Target, a phosphocarrier protein of the HPr family from Eubacteriales: MKEEVNGMSKKEIIVSNVSEEHNNPIAELVQVACRFDSEIILESDNRRINAKSIMGIMAFNPSKGMTVNIEANGEDEQEALVAMEKFLVCE

Starting binder, a nanobody (VHH): EVQLVESGGGLVQAGGSLRLSCAASGFIRRIEEFDWYRQAPGKQRVVVASIDSDKGEYYSNSVKGRFTISRDNAKNTVYLQMNSLKPEDTAVYYCAAHPDTGRYNHPHYWGQGTQVTVSS

Folding the sequences together gives this model.
Amino acid sequence: MKEEVNGMSKKEIIVSNVSEEHNNPIAELVQVACRFDSEIILESDNRRINAKSIMGIMAFNPSKGMTVNIEANGEDEQEALVAMEKFLVCE
Amino acid sequence: EVQLVESGGGLVQAGGSLRLSCAASGFIRRIEEFDWYRQAPGKQRVVVASIDSDKGEYYSNSVKGRFTISRDNAKNTVYLQMNSLKPEDTAVYYCAAHPDTGRYNHPHYWGQGTQVTVSS
């Protein structure tokens, strides 16, 4: 049984050219997040948002050069973290 | 626990209209965001439209100008008015919601889906 305190994964990234590399980056990012059961939070400058929220991601507006902390907590947290990072850094 | 119940799907000819409804029930303080997603056969589930508690709206490019999302906060109900329907709109339509938990836990609740079939 996975403990929430011990199961959380975090990573800091710098957002790449998401508006140039993805046709609809807001909706696509949310759709990536929704593939996973884990809770996924994006944080920048004391703003924390649910990565599964379309309106939250719109307000967060991940943009090139923005420093973002990705937090994932759940059974598939490692897979979720990798997928979110890959999308945001355009890899 | 939040439950979402969709209704209003069915068979319609191209150019026709349908109105989907989704009612949320259970222990909720409020719903911050309602979303409509759709999944065509053999395709991944994609967002169609979203609306927040301040009635800000989002539409995918494929439905903008044809679909209108709205909500009734007193009834915890979201609607999707679908006009000028095309065969490409054929899919199972899912309602999703984000309740305001006031914590880092932001669960994304899903309905069971309603079939929309648009024939040419």
């Amino acid at each position: 049984m996975k403990e929430e305190v011990n199961g959380m994964s975090k990573k800091e990234i710098i957002v790449s050219n998401v508006s140039e590399e993805h046709n609809n980056p807001i909706a696509e990012l949310v759709q990536v997040a929704c593939r996973f059961d884990s809770e996924i939070i994006l944080e920048s400058d004391n703003r924390r948002i649910n990565a599964k929220s379309i309106m939250g991601i719109m307000a967060f507006n991940p943009s090139k050069g923005m420093t973002v902390n990705i937090e994932a907590n759940g059974e598939d947290e490692q897979e979720a973290l990798v997928a979110m990072e890959k999308f945001l850094v355009c890899e | 626990e939040v439950q979402l119940v969709e209704s209003g799907g069915g068979l319609v000819q191209a150019g026709g209209s349908l109105r989907l409804s989704c009612a949320a029930s259970g222990f909720i303080r409020r719903i911050e965001e309602f979303d409509w997603y759709r999944q065509a056969p053999g395709k991944q589930r994609v967002v169609v439209a979203s609306i927040d508690s301040d009635k800000g709206e989002y539409y995918s490019n494929s439905v903008k100008g044809r679909f209108t999302i709205s909500r009734d906060n007193a009834k915890n109900t979201v609607y999707l008015q679908m006009n000028s329907l095309k065969p490409e709109d054929t899919a199972v339509y899912y309602c999703a919601a984000h309740p305001d938990t006031g914590r880092y836990n932001h669960p994304h609740y899903w309905g069971q889906g309603t079939q929309v079939t648009v024939s040419s």

The site centred on target S53 and the helical, hydrophobic I54, M55 and M58. It also took in N24, a helix bearing A27, Q31 and C34, the loop residue K52, and the strand residues E39, I41 and N50. The binder met the centre with E33 of CDR1 and with CDR2, while framework V46 and V47 lay against target Q31 and CDR3 reached the strands.

Numbering is sequential along each chain, not by an antibody scheme. All structures and binding outcomes here were computed, and none was measured.

## Step 1: Two tyrosines

Y58->V + Y104->L gave a large predicted loss. Binder Y58 had hydrogen-bonded to target N24 and rested against A27, I54 and M58, while binder Y104 lay against target R48. The variant had no reliable pose. Valine lacks tyrosine's reach and hydroxyl, a plausible cause, although neither mutation was tested alone.

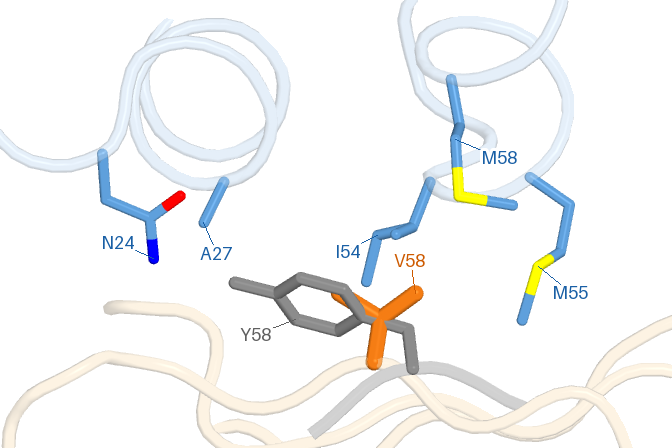
Y58->V near target N24, A27, I54 and M58, with the old side chain gray, the new one orange and target residues blue. Each close-up shows one of several predicted models, with close polar atoms joined by dashes; the text follows the consensus of the predictions, so the two can differ.

## Step 2: Threonine at 50

With S50->T, computed binding went down sharply. The binder's serine had sat against target I54, and threonine left no dependable binding geometry. It adds only a methyl group, suggesting that there was very little spare room.

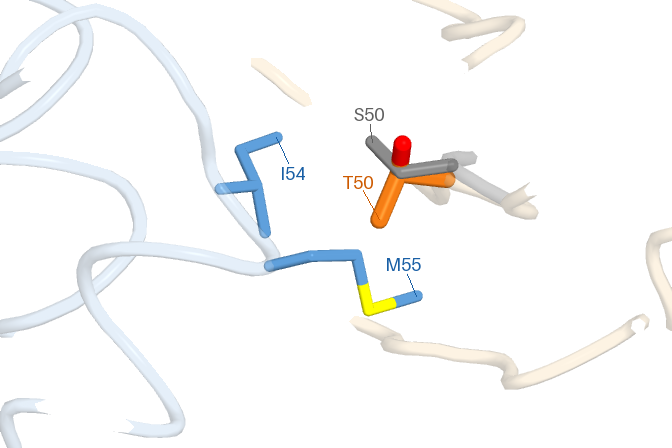
S50->T beside target I54 and M55.

## Step 3: Moving a charge

E33->Q + G56->D was predicted to impair binding severely. Binder E33 had packed against target S53, I54 and M55, hydrogen-bonding to S53 and the backbone of I54 and M55. A carboxylate suits the exposed NH groups at the start of a helix, and neutral glutamine may serve less well. However, aspartate also added bulk and charge where binder G56 had grazed target M55. No trustworthy pose emerged.

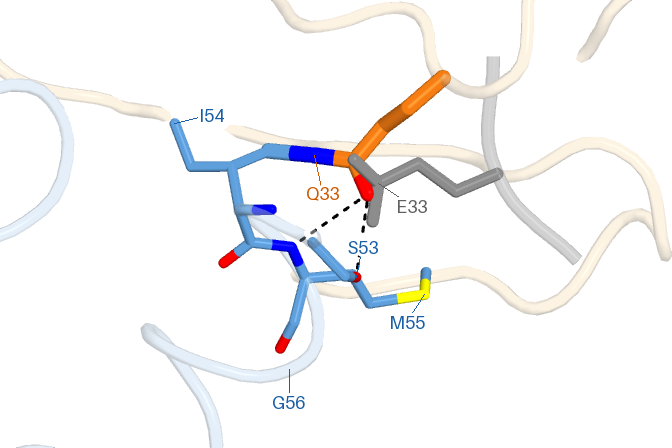
E33->Q beside target S53, I54 and M55.

## Step 4: Smaller side chains

E33->D + Y104->G made a far poorer predicted binder, with no settled placement. Aspartate kept the charge but, being one methylene shorter, may have struggled to reach the backbone of target I54 and M55. Glycine also removed the ring that had touched target R48.

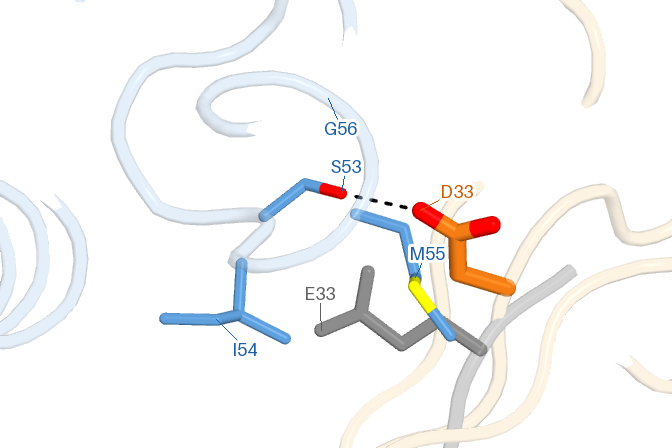
E33->D near target S53, I54 and M55.

## Step 5: Lysine at 107

P107->K produced a predicted gain and became the parent. Neither residue touched the target consistently, so contacts did not explain the result. Replacing proline may have relaxed CDR3, or the added charge may have helped at a distance.

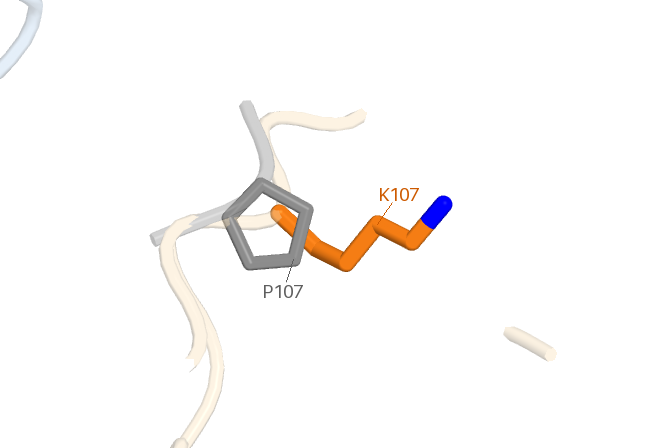
P107->K, with no target residue close enough to be drawn.

## Step 6: Aspartate at 33

E33->D alone caused a large predicted loss. The parent's glutamate had hydrogen-bonded to target S53 and the adjoining backbone, whereas the variant could not be placed reliably. With charge unchanged, side-chain reach was the likely difference.

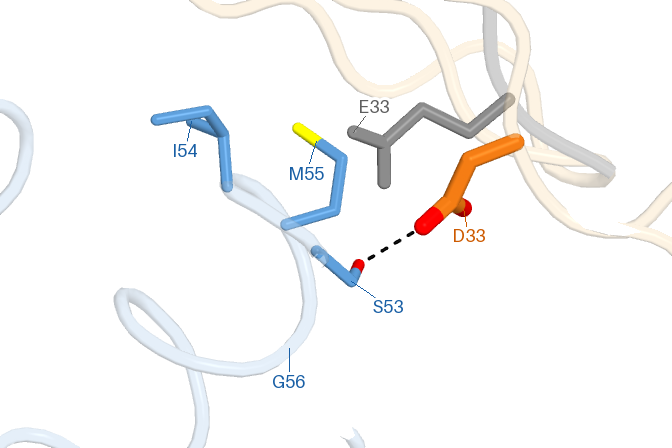
E33->D with target S53 through G56.

## Step 7: Two leucines

Computed binding fell steeply with E33->L + H106->L, and no convincing complex emerged. A leucine side chain cannot reproduce the hydrogen bonds of binder E33. The cost, if any, of replacing binder H106, which had rested on target I41 and N50, could not be separated.

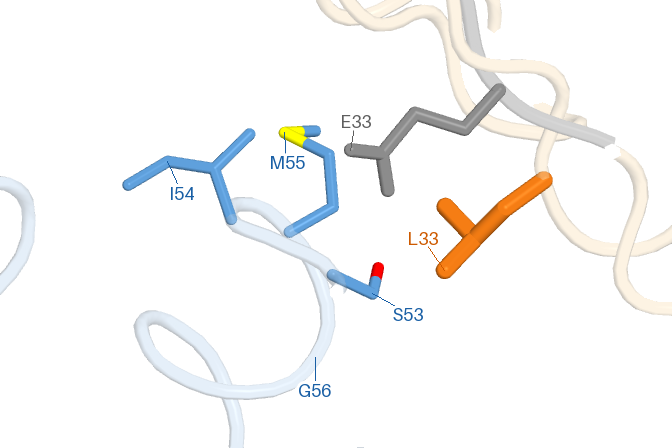
E33->L beside target S53, I54 and M55.

## Step 8: Positions 98 and 100

H98->D + D100->S was predicted to improve binding, and both mutations were carried forward. Binder H98 had contacted target K52 and S53 and hydrogen-bonded to the K52 backbone; aspartate only brushed these residues and N50. Binder position 100 made no lasting contact before or after.

Elsewhere, binder K107 gained a salt bridge to target E39, while binder H106 left target N50. The pair may therefore have acted by resettling CDR3, or by moving a negative charge nearer target K52.

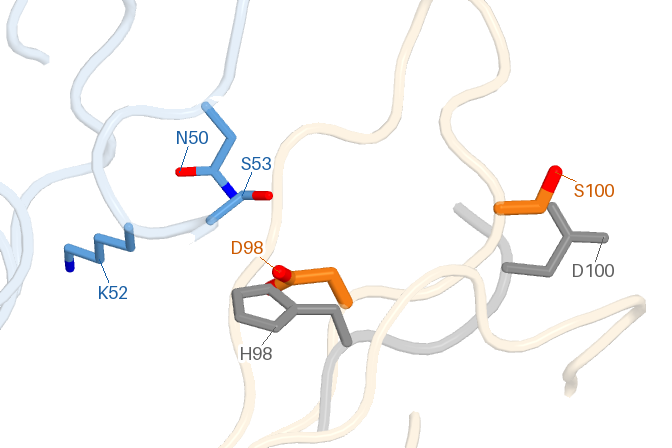
H98->D + D100->S with target N50, K52 and S53.

## Step 9: Lysine and tryptophan

E33->K + H108->W brought a heavy predicted loss and left the pose uncertain. Lysine put a positive hydrogen-bond donor where the target backbone appeared to need an acceptor. Tryptophan may also have disturbed the packing and hydrogen bond between binder H108 and target K52.

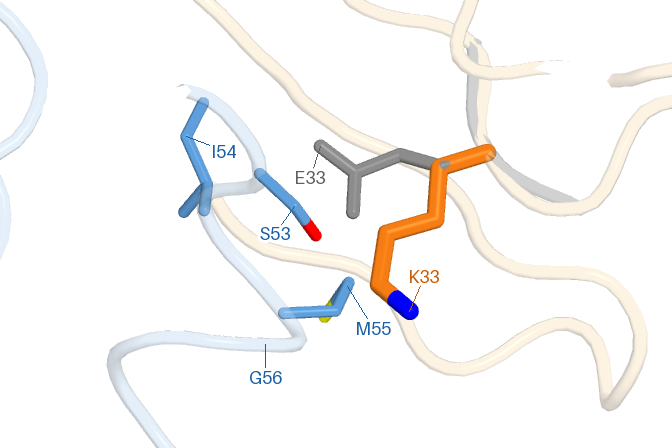
E33->K, laid onto the parent's pose, near target S53, I54 and M55.

## Step 10: Positions 33 and 98

E33->D + D98->V was a poorer predicted binder. Binder D33 kept the hydrogen bond to target S53 but lost those to the I54 and M55 backbone, consistent with insufficient reach. Binder V98 settled against target K52 and S53.

Binder P99 and T101 picked up contacts with target N50. Against this, the salt bridge to target E39 disappeared, as did the packing of binder H106 on target I41 and binder W110 on target C34.

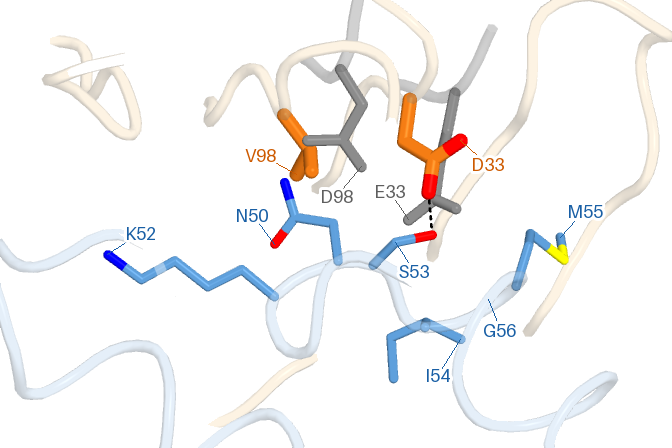
E33->D + D98->V with target N50, K52, S53, I54 and M55.

## Step 11: Positions 50 and 107

After S50->N + K107->F, computed binding dropped far below the parent's, with no credible pose. Asparagine may have crowded target I54, and phenylalanine could not form the salt bridge to target E39. Either might have sufficed.

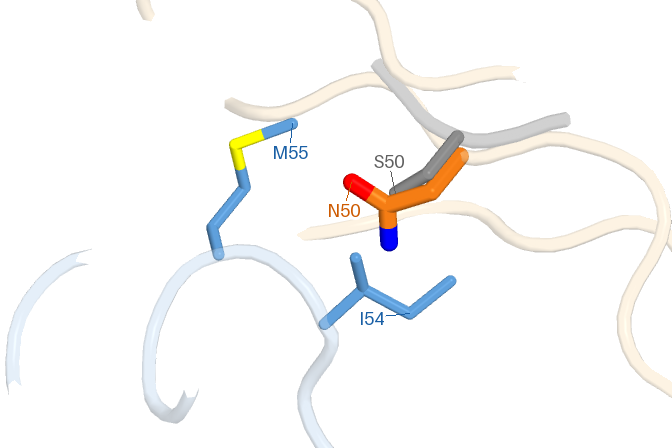
S50->N beside target I54 and M55.

## Step 12: Positions 104 and 106

With Y104->G + H106->T, computed binding went up, and this variant became the parent. Binder Y104 no longer had a stable contact to lose, and glycine made none. Threonine preserved histidine's packing against target I41, while the intervening binder N105 gained a hydrogen bond to target N50. Smaller neighbours may have let it approach, but neither mutation could be credited alone.

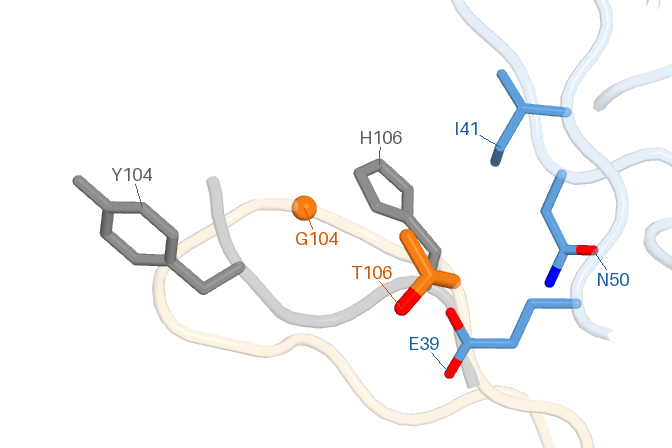
Y104->G + H106->T with target E39, I41 and N50.

## Step 13: Revisiting 33

In the new parent, E33->D was predicted to impair binding greatly, leaving no well-defined pose. The remodelled CDR3 apparently could not stand in for glutamate's hold on target S53 and the I54 and M55 backbone.

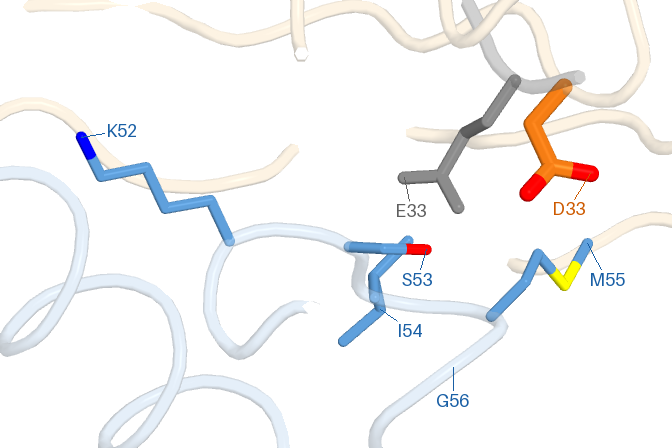
E33->D with target K52 through G56.

## Step 14: Neighbours in CDR2

S50->T + I51->F led to a large predicted loss and an unresolved placement. Threonine beside target I54 had already been costly alone. Binder I51 had only skimmed target M55, and the effect of enlarging it remained unknown.

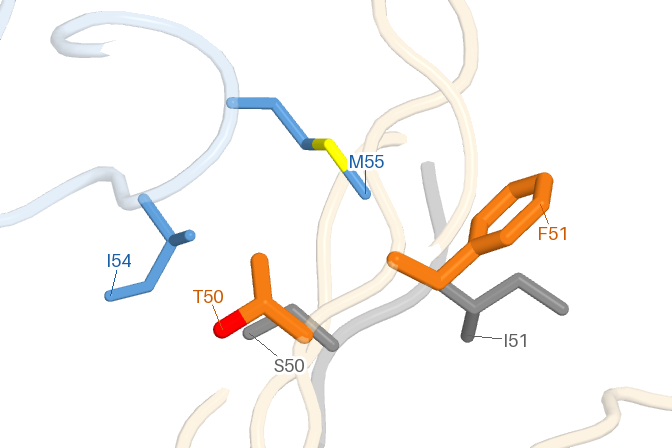
S50->T + I51->F, laid onto the parent's pose, near target I54 and M55.

## Step 15: Leucine and arginine

S50->L + T106->R yielded a much poorer predicted binder that lacked a reliable pose. Both mutations enlarged small residues lying against target isoleucines, I54 and I41 respectively. Leucine's hydrophobicity might seem to suit I54, but the result was consistent with a size limit, although arginine could also have been responsible.

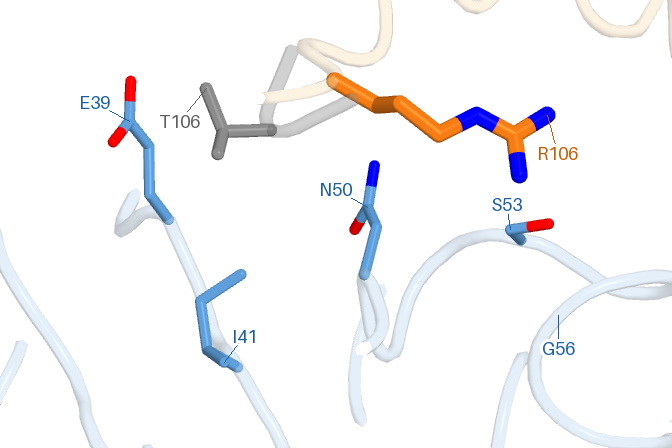
T106->R, laid onto the parent's pose, near target E39, I41 and N50.

## Step 16: Positions 52 and 56

D52->Y + G56->S sent computed binding sharply down. Tyrosine still contacted target M55, as aspartate had, while serine lost glycine's glancing touch there. Binder E33, V47 and S50 lost their packing on target M55, A27 and I54 respectively, suggesting that added bulk had displaced the central interface. New hydrogen bonds from binder D98 and T106 to target N50 did not compensate.

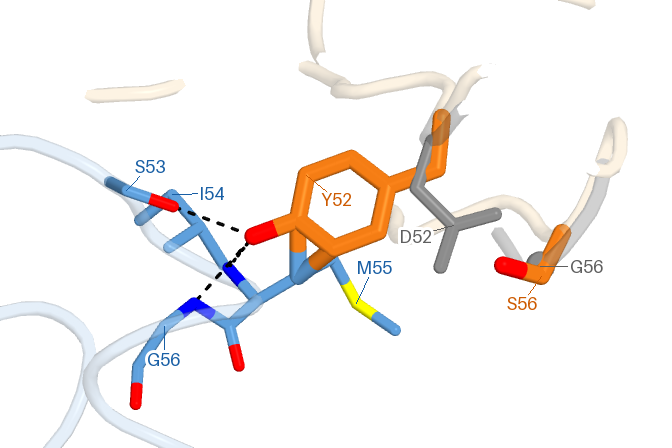
D52->Y + G56->S with target S53, I54 and M55.

## Step 17: Valine at 98

D98->V on its own gave a large predicted loss. Valine packed against target S53, which aspartate had scarcely reached, and binder T101 met target I49. Yet binder N105, K107 and H108 lost their polar links to target N50, E39 and the K52 backbone respectively. D98 thus seemed to support the arrangement of CDR3. The contacts did not explain why the loss was milder alongside E33->D in step 10.

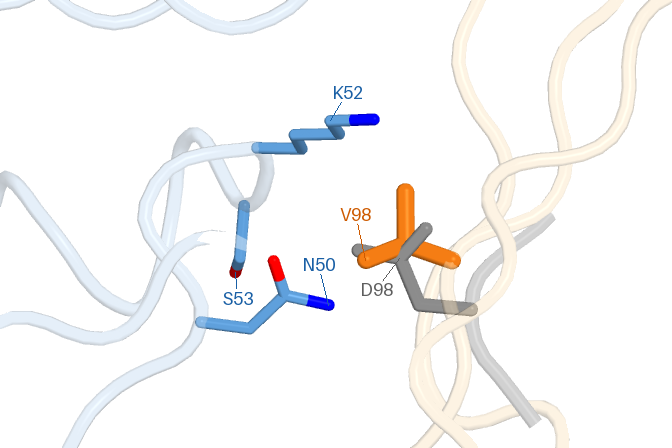
D98->V beside target N50, K52 and S53.

## What the predictions favored

The best design combined P107->K + H98->D + D100->S + Y104->G + H106->T, all in CDR3. It was a far better predicted binder than the start, with a confidently modelled interface.

Final sequence: EVQLVESGGGLVQAGGSLRLSCAASGFIRRIEEFDWYRQAPGKQRVVVASIDSDKGEYYSNSVKGRFTISRDNAKNTVYLQMNSLKPEDTAVYYCAADPSTGRGNTKHYWGQGTQVTVSS

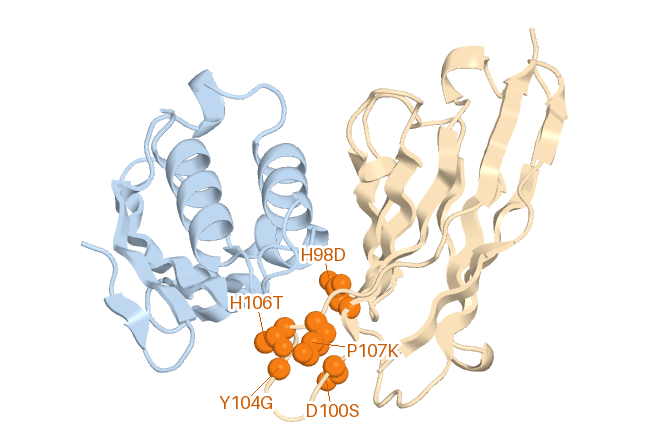
The final complex, with the target pale blue, the binder pale orange and side chains that differ from the start as orange spheres.

Most clearly, the predictions favored glutamate at binder position 33, an acceptor long enough to engage target S53 and the backbone of I54 and M55. Around it they favored keeping a small serine at 50 against target I54 and, on evidence from paired mutations only, compact D52 and G56 near target M55 and a tyrosine at 58 spanning target N24, I54 and M58. Framework V46, V47 and W110 supplied further packing but were never varied.

In CDR3, the preferred arrangement was largely polar: binder N105 to target N50, K107 to target E39 and H108 to the target K52 backbone, with T106 against target I41 and D98 apparently in support. The changes to avoid were shortening, neutralizing or reversing the charge of E33, adding bulk to CDR2, and trading the polar contacts of CDR3 for local hydrophobic packing.